The target was a translation initiation factor from a Bacteroidota bacterium.

Target sequence: MGYFWGMAGEEDRWVYSTRGLTPEEPPEPETPPRQDLRVERRRLAGGREVTLIKGFVGRRADLETLARQLRQACATGGSLTSEGILLQGNFVEKVITLLQSQGHKVKRSGG

Starting minibinder sequence: SMTRAEYVRRLREVVDRAETEAELDAAENEMVRIAREYRRSQRAAGNTEDVEDDADNPEVGGGGLYPEIFWTDYLAAQDRVRAAQ

The predicted pose of the binder on its target:
Amino acid sequence: MGYFWGMAGEEDRWVYSTRGLTPEEPPEPETPPRQDLRVERRRLAGGREVTLIKGFVGRRADLETLARQLRQACATGGSLTSEGILLQGNFVEKVITLLQSQGHKVKRSGG
Amino acid sequence: SMTRAEYVRRLREVVDRAETEAELDAAENEMVRIAREYRRSQRAAGNTEDVEDDADNPEVGGGGLYPEIFWTDYLAAQDRVRAAQ
């Protein structure tokens, strides 16, 4: 007796029995939303420079991941601060380029 | 050996006394010496957990010289000195 759950879709959906074999878009990994960041060079009293990245919105773990990526990309030391990410040295141009390549809106601020 | 609490206290004291750019410059130099002393003390005790990564490689910018508390206090002090001009 062939009641058939109106999921005749079994047949249609299974026309692609290779669905499991075709590349499916994986669930998009959790990523922070596109950011609107400010990048600032700041000169210390002794003349050394630091680069500050401000305006991140999101989970702390994602902020820490970004900070680590920036430290590695610039091959420098850095830290989180109450104002955002700090990198030792003047890396404003490199940081702006990198963050823009990741799709973020980035503004240079300060001097 | 220097404890973390003593390290933080010493950094804050040096920064809090600066009222001019010249004094803040001198404070920065003193903070660097304190940070190096702390790093040496922690390494001698076999404890590297409180030291920033790559602190053992001075050629890469020495992240352990300038811990987060230093940057937060230093930047705030610099703002105060500039505003007082």

All structures and binding effects described here were inferred by computation, and none was measured.

## Mutant 1: D53A/D54Q/T72Q

In silico, D53A/D54Q/T72Q lowered affinity relative to the starting design, the initial reference. Binder loop residues D53 and D54 had made no lasting target contact, and T72 in helix 3 had only grazed target T81 and S82. The mutant could not be placed reliably on the target, so the cause remained unclear.

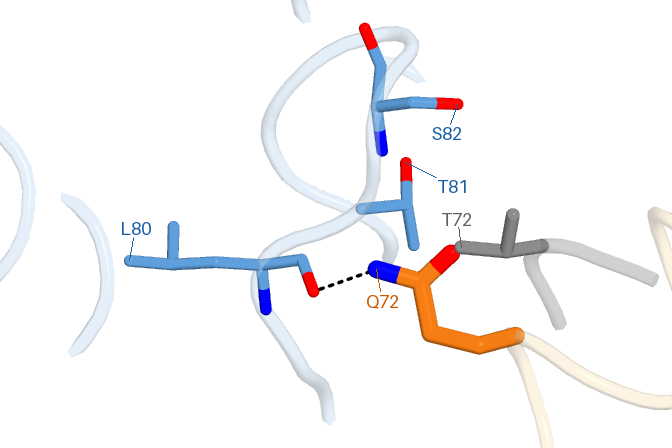
T72Q is shown near target L80, T81 and S82, with the old side chain gray, the new one orange and target residues blue. Throughout, dashed lines are the polar contacts of just the one model drawn; a bond that most other predictions lack is treated as absent in the text.

## Mutant 2: D54E

Predicted affinity following D54E stayed about level with the reference, which was retained. The swap lengthened an acidic side chain in the binder loop while preserving its charge. Neither version engaged the target consistently, in keeping with the neutral result.

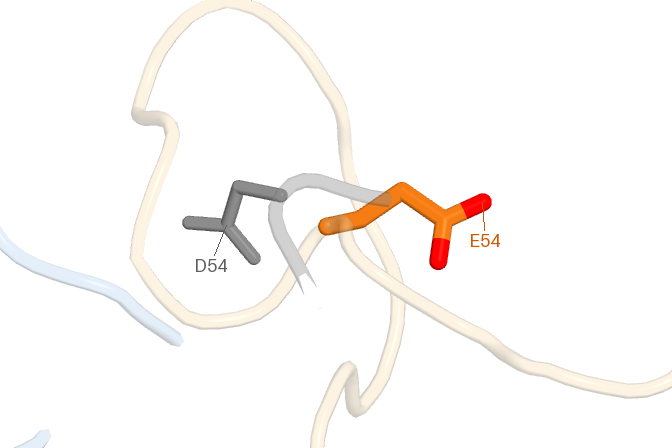
D54E is shown with the old binder overlaid on the new pose and no target residue near enough to draw.

## Mutant 3: E59M/V60A

When modeled, E59M/V60A appeared to enhance binding greatly, and the mutant became the reference. Both loop positions had lacked stable target contacts. Now binder M59 formed a backbone hydrogen bond to target Q88, and A60 brushed target G77 and Q88. Binder E21 and Q78 gained packing against target A45 and L44, respectively, while binder E28 lost its hydrogen bond to the target G46 backbone. Removing a charge and trimming a branched side chain may have let the loop settle against the target, but neither swap was tested alone.

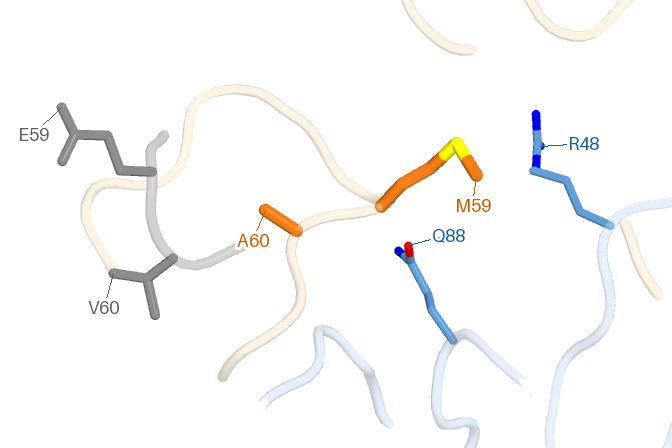
E59M/V60A is shown near target R48 and Q88, with the old binder overlaid on the new pose.

## Mutant 4: E68H/L75V

In silico, the affinity of E68H/L75V declined sharply relative to the reference. In helix 3, binder E68 had formed a salt bridge with target R60 and rested against L80 and T81, whereas H68 met only target S79. Binder V75 kept L75's packing on target R42 but lost the backbone hydrogen bond to it, and traded target T81 for L52. The binder shifted, and helix 2 lost packing at target A45 and G46. Both the missing charge and the shorter hydrophobic side chain may have contributed.

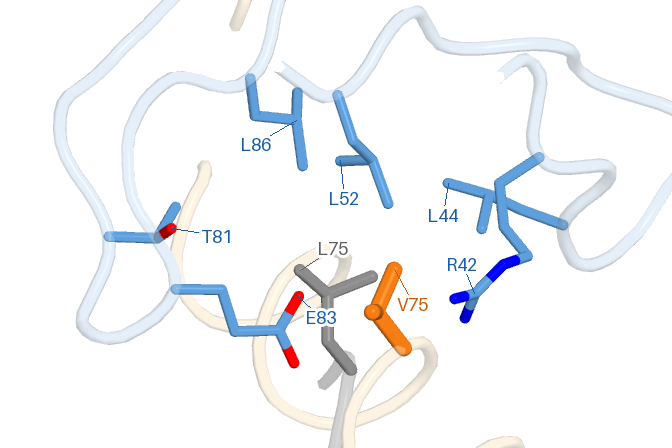
L75V is shown among target R42, L44, L52, T81, E83 and L86.

## Mutant 5: G63P

G63P was predicted to render the binder more potent at binding, and it was carried into the reference. Binder G63 had no persistent partner, and P63 made only glancing contact with target R71. Nearby, however, binder A60 gained a backbone-to-backbone hydrogen bond with target G78. Because proline restricts backbone motion, the swap plausibly steadied the loop in a shape suited to such pairing.

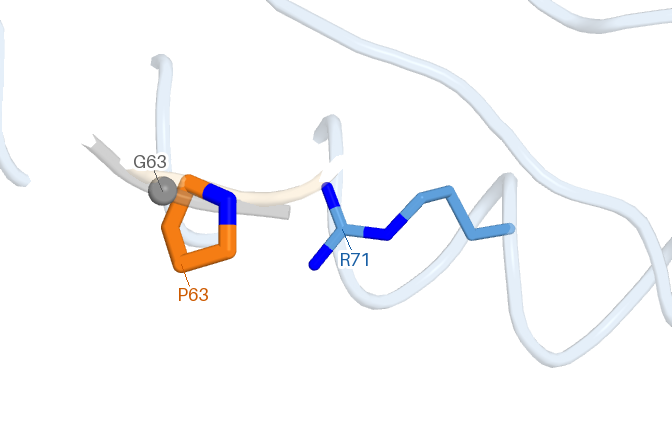
G63P is shown beside target R71.

## Mutant 6: L24I/E68Q/D79N

In silico, L24I/E68Q/D79N lowered affinity severely, and no dependable pose emerged. In the reference, binder L24 in helix 2 lay against target A45, while binder E68 and D79 formed salt bridges with target R60 and R42, respectively. Replacing both acids with neutral amides probably weakened the attraction to these arginines, although L24I could not be excluded as a cause.

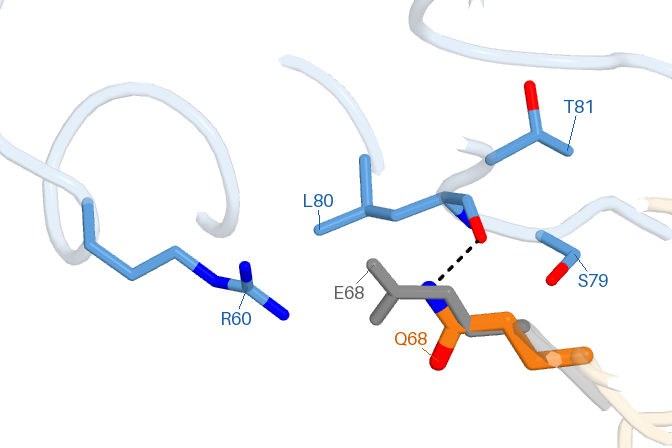
E68Q is shown with target R60, S79, L80 and T81.

## Mutant 7: W71M

The modeled W71M swap appeared to impair binding greatly. Binder W71 in helix 3 had spanned target L44 and L86, but methionine reached only L86. The pose moved, and although binder Y66 met target Q88, the loop lost its backbone hydrogen bonds to target Q88 and G78. This single swap suggested that the broad indole ring both covered the hydrophobic patch and held the binder in position.

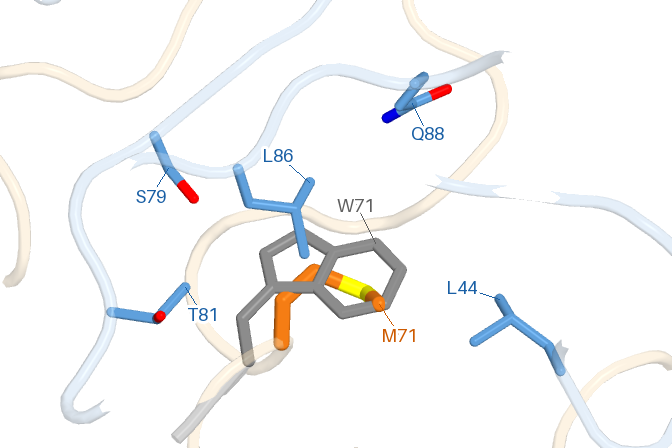
W71M is shown among target L44, S79, T81, L86 and Q88.

## Mutant 8: W71M/T72S

The computed affinity of W71M/T72S declined relative to the reference. Binder M71 again kept target L86 and lost L44. Binder S72 preserved T72's hydrogen bond to the target S82 backbone but leaned on T81 instead of S82. In the altered pose, binder E28 lost its salt bridge to target R48, and binder M59 and A60 lost their hydrogen bonds. New contacts from binder E28, L65 and Y66 may explain why the penalty was milder than for W71M alone.

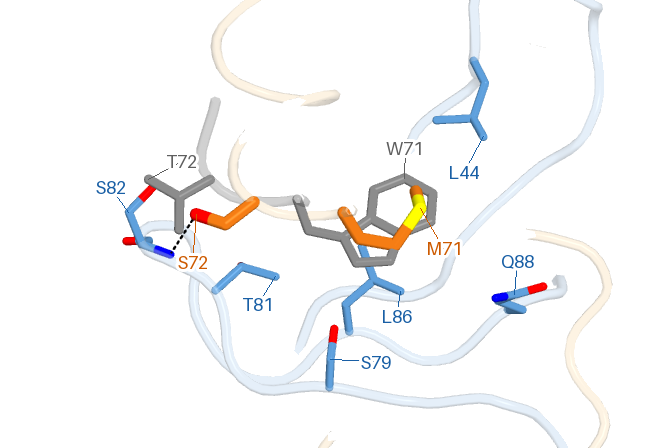
W71M/T72S is shown with target L44, S79, T81, S82, L86 and Q88.

## Mutant 9: E52R/T72S

E52R/T72S was expected to make the binder far less potent at binding than the reference. Binder loop position 52 had no regular target partner with either charge. Binder S72 kept the hydrogen bond to target S82 but not the packing. Binder N57 gained a hydrogen bond to target Q88, while M59 and A60 lost theirs to target Q88 and G78. The decline may therefore have reflected a disturbed loop.

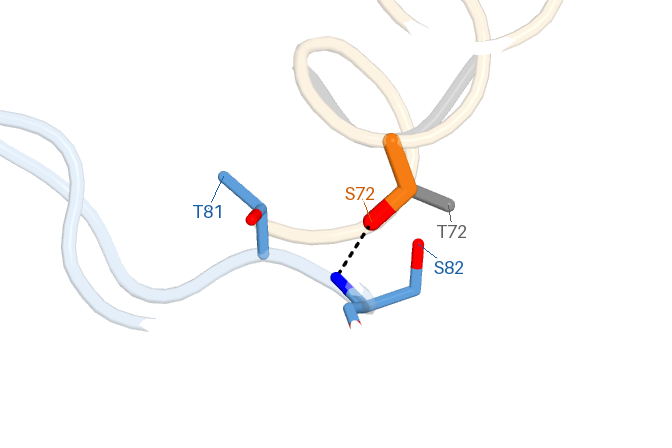
T72S is shown beside target T81 and S82.

## Mutant 10: T72S

In silico, T72S alone lowered affinity steeply. Binder S72 added a hydrogen bond to target S82 but gave up threonine's packing there. Binder E28 exchanged its salt bridge with target R48 for hydrogen bonds to the target backbone at A45 and G46, and binder M59 lost its bond to target Q88. Threonine's methyl group may have helped seat this particular reference. The result also showed that a large loss did not require E52R.

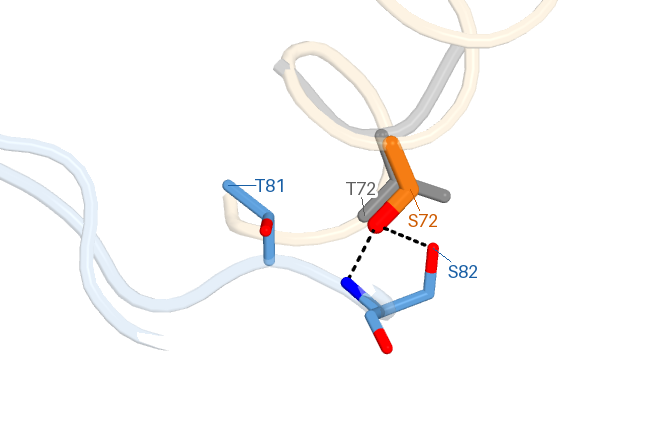
T72S is shown next to target T81 and S82.

## Mutant 11: E68S/W71L

Predicted affinity following E68S/W71L fell far below the reference. Binder S68 contacted target G78 and lacked the salt bridge to target R60, while binder L71 lay against target L86 and Q88 and no longer reached L44. The binder repositioned, and helix 2 lost packing at target A45 and G46. Both smaller side chains seemed poor substitutes, consistent with earlier swaps at these positions.

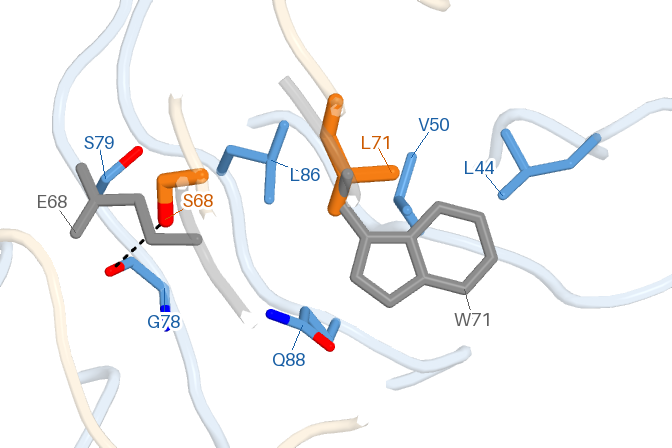
E68S/W71L is shown with target L44, V50, G78, S79, L86 and Q88, with the old binder overlaid on the new pose.

## Mutant 12: E21D/D25R/R82P

When modeled, E21D/D25R/R82P appeared to impair binding severely. In helix 2, the shorter binder D21 only skimmed target A45, whereas R25 retained D25's packing against target A45 and G46. In helix 3, binder P82 lost R82's hydrogen bond to the target R43 backbone, and the loop's pairing with target G78 also disappeared. Proline may have distorted the end of the helix, but its effect was not isolated.

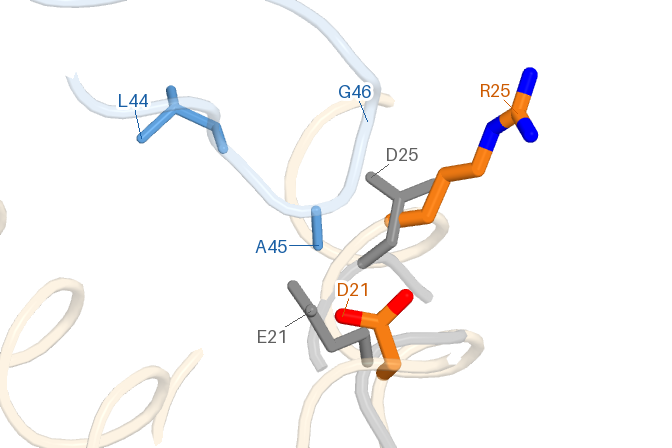
E21D/D25R is shown with target L44, A45 and G46.

## Mutant 13: G62L/P67L/L75T

In silico, the affinity of G62L/P67L/L75T declined greatly, and its placement on the target was uncertain. Binder G62 had paired backbones with target G78, P67 had lightly touched target S79, and L75 had nestled against target R42, T81 and E83. Leucine may have disfavored a loop shape open to glycine, and the small, polar threonine may have filled the site of L75 poorly.

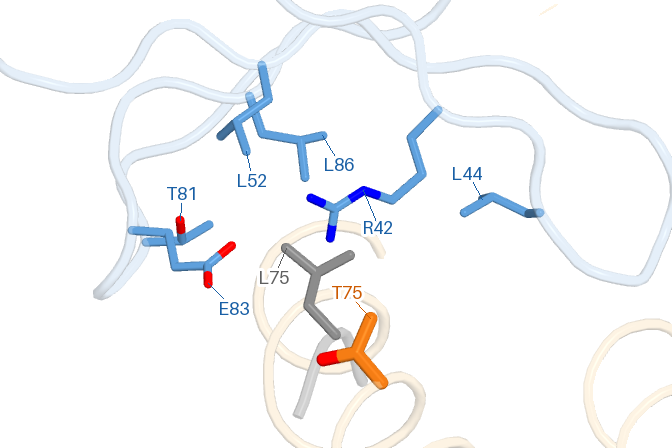
L75T is shown among target R42, L44, L52, T81, E83 and L86.

## Mutant 14: E28F/M59F/A60D

E28F/M59F/A60D was predicted to leave the binder much less potent at binding. Binder F28 lay against target R48 but could not reproduce the salt bridge. Binder F59 replaced the backbone hydrogen bond to target Q88 with packing against target T76 and Q88, and binder D60 lost the bond to target G78. The pose changed, and a new salt bridge from binder D25 to target R48 apparently did not offset the lost backbone pairing.

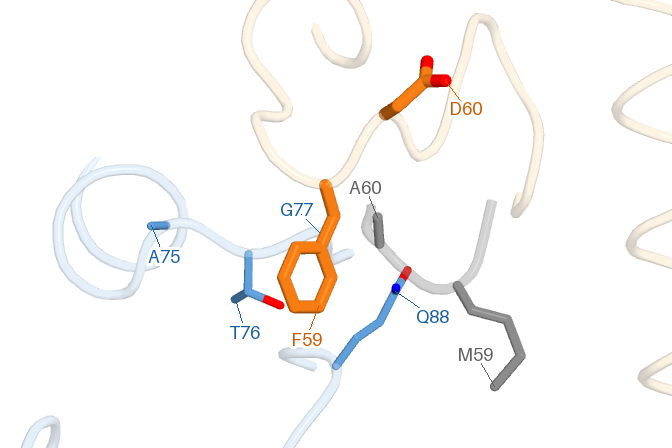
M59F/A60D is shown near target A75, T76, G77 and Q88, with the old binder overlaid on the new pose.

## Mutant 15: E28D/R82V

In silico, E28D/R82V lowered affinity by a wide margin. Binder D28 kept the salt bridge to target R48, whereas V82 lost the hydrogen bond to the target R43 backbone. The binder moved, and its M59, A60 and E68 lost backbone hydrogen bonds. The shorter acid may have pulled it out of register, although the valine could also have been responsible.

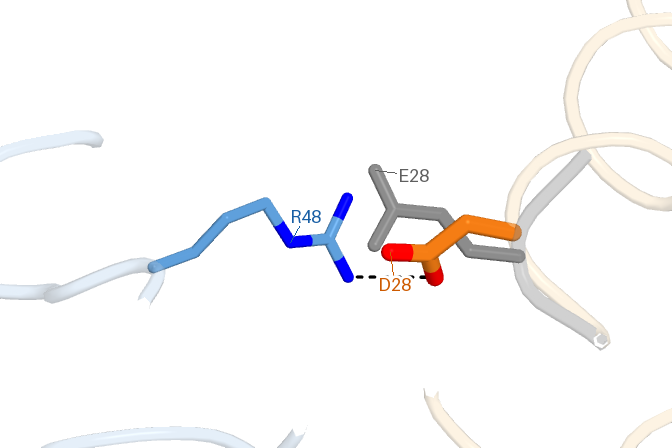
E28D is shown beside target R48, with the old binder overlaid on the new pose.

## Mutant 16: P67A/T72S/R82K

Predicted affinity following P67A/T72S/R82K increased, and this mutant became the reference. Binder A67, like P67, only brushed target S79, and S72 kept the hydrogen bond to the target S82 backbone. Binder K82 remained near the like-charged target R42 and lost the bond to target R43. Binder G62 gained a backbone hydrogen bond to target S79, while binder A60 and E68 lost theirs to target G78 and S79. These contacts did not readily explain the gain. Since T72S alone had been very unfavorable, its effect probably depended on the accompanying swaps.

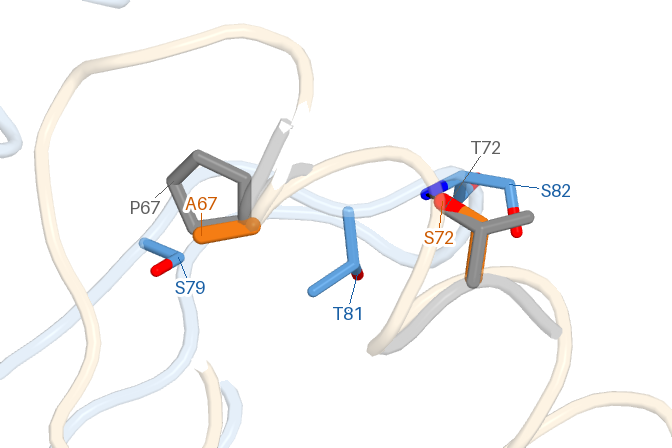
P67A/T72S is shown with target S79, T81 and S82.

## Mutant 17: E21M/L24V/E68D

The modeled E21M/L24V/E68D swaps appeared to impair binding greatly against the new reference. Binder M21 and V24 still rested on target A45. Binder D68 contacted target L80 and T81 but lost the salt bridge to R60. The pose shifted, and the loop's hydrogen bonds to target G78, S79 and Q88 were lost. Charge alone seemed insufficient at binder position 68, where glutamate's extra reach probably mattered.

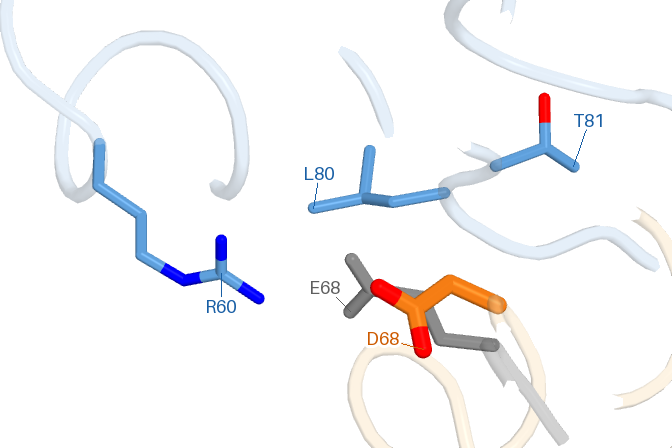
E68D is shown with target R60, L80 and T81.

## Mutant 18: D25N/E28K/D79I

In silico, the affinity of D25N/E28K/D79I dropped far below the reference, and no trustworthy complex was obtained. Binder D25 had lain against target A45 and G46, while E28 and D79 had paired with target R48 and R42. Removing these acids and placing a lysine near target R48 likely spoiled the charge match, though the individual effects were unresolved.

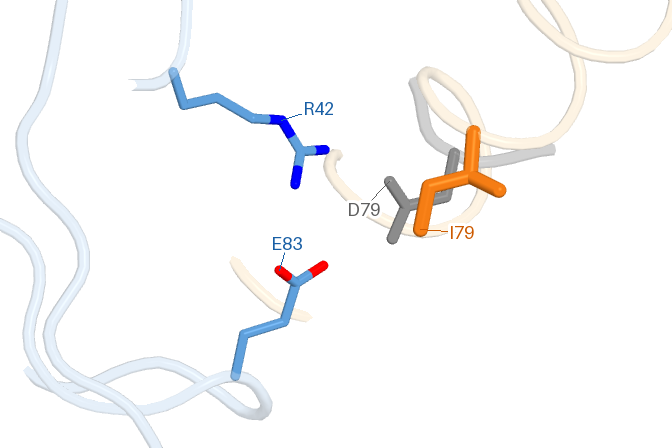
D79I is shown near target R42 and E83, with the mutant overlaid on the earlier design's pose.

## What the predictions favored

The best design was mutant 16, which carried E59M/V60A/G63P/P67A/T72S/R82K and was predicted to bind far better than the start, with a confidently modeled interface.

Final sequence: SMTRAEYVRRLREVVDRAETEAELDAAENEMVRIAREYRRSQRAAGNTEDVEDDADNPMAGGPGLYAEIFWSDYLAAQDRVKAAQ

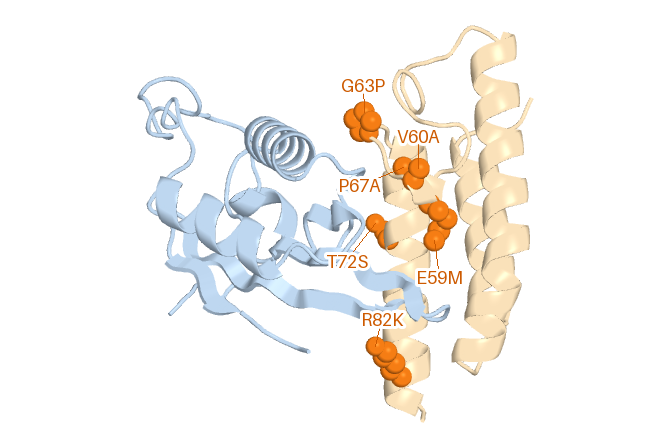
The final complex is shown with the target pale blue, the binder pale orange and side chains that differ from the start as orange spheres.

The predictions favored a hydrophobic center on binder helix 3: a large aromatic W71 over target L44, T81 and L86, Y74 against target L44, and L75 against target R42 and T81. Around it, binder acids E28, E68 and D79 paired with target R48, R60 and R42, respectively, and the polar binder Q78 hydrogen-bonded to target R42 and R43. Binder E21, L24 and D25 covered target A45.

They also favored a binder loop that offered its backbone to target G78, S79 and Q88, with methionine at 59, small residues at 60 and 62, and proline at 63. Binder position 54 tolerated either acid, while serine at 72 was favored only alongside A67 and K82.

The clearest changes to avoid were shrinking binder W71 and introducing T72S alone. Evidence from combined swaps also argued against neutralizing, reversing or shortening the arginine-facing acids, replacing binder L75 with smaller residues, and adding bulk or charge to the loop where it met the target.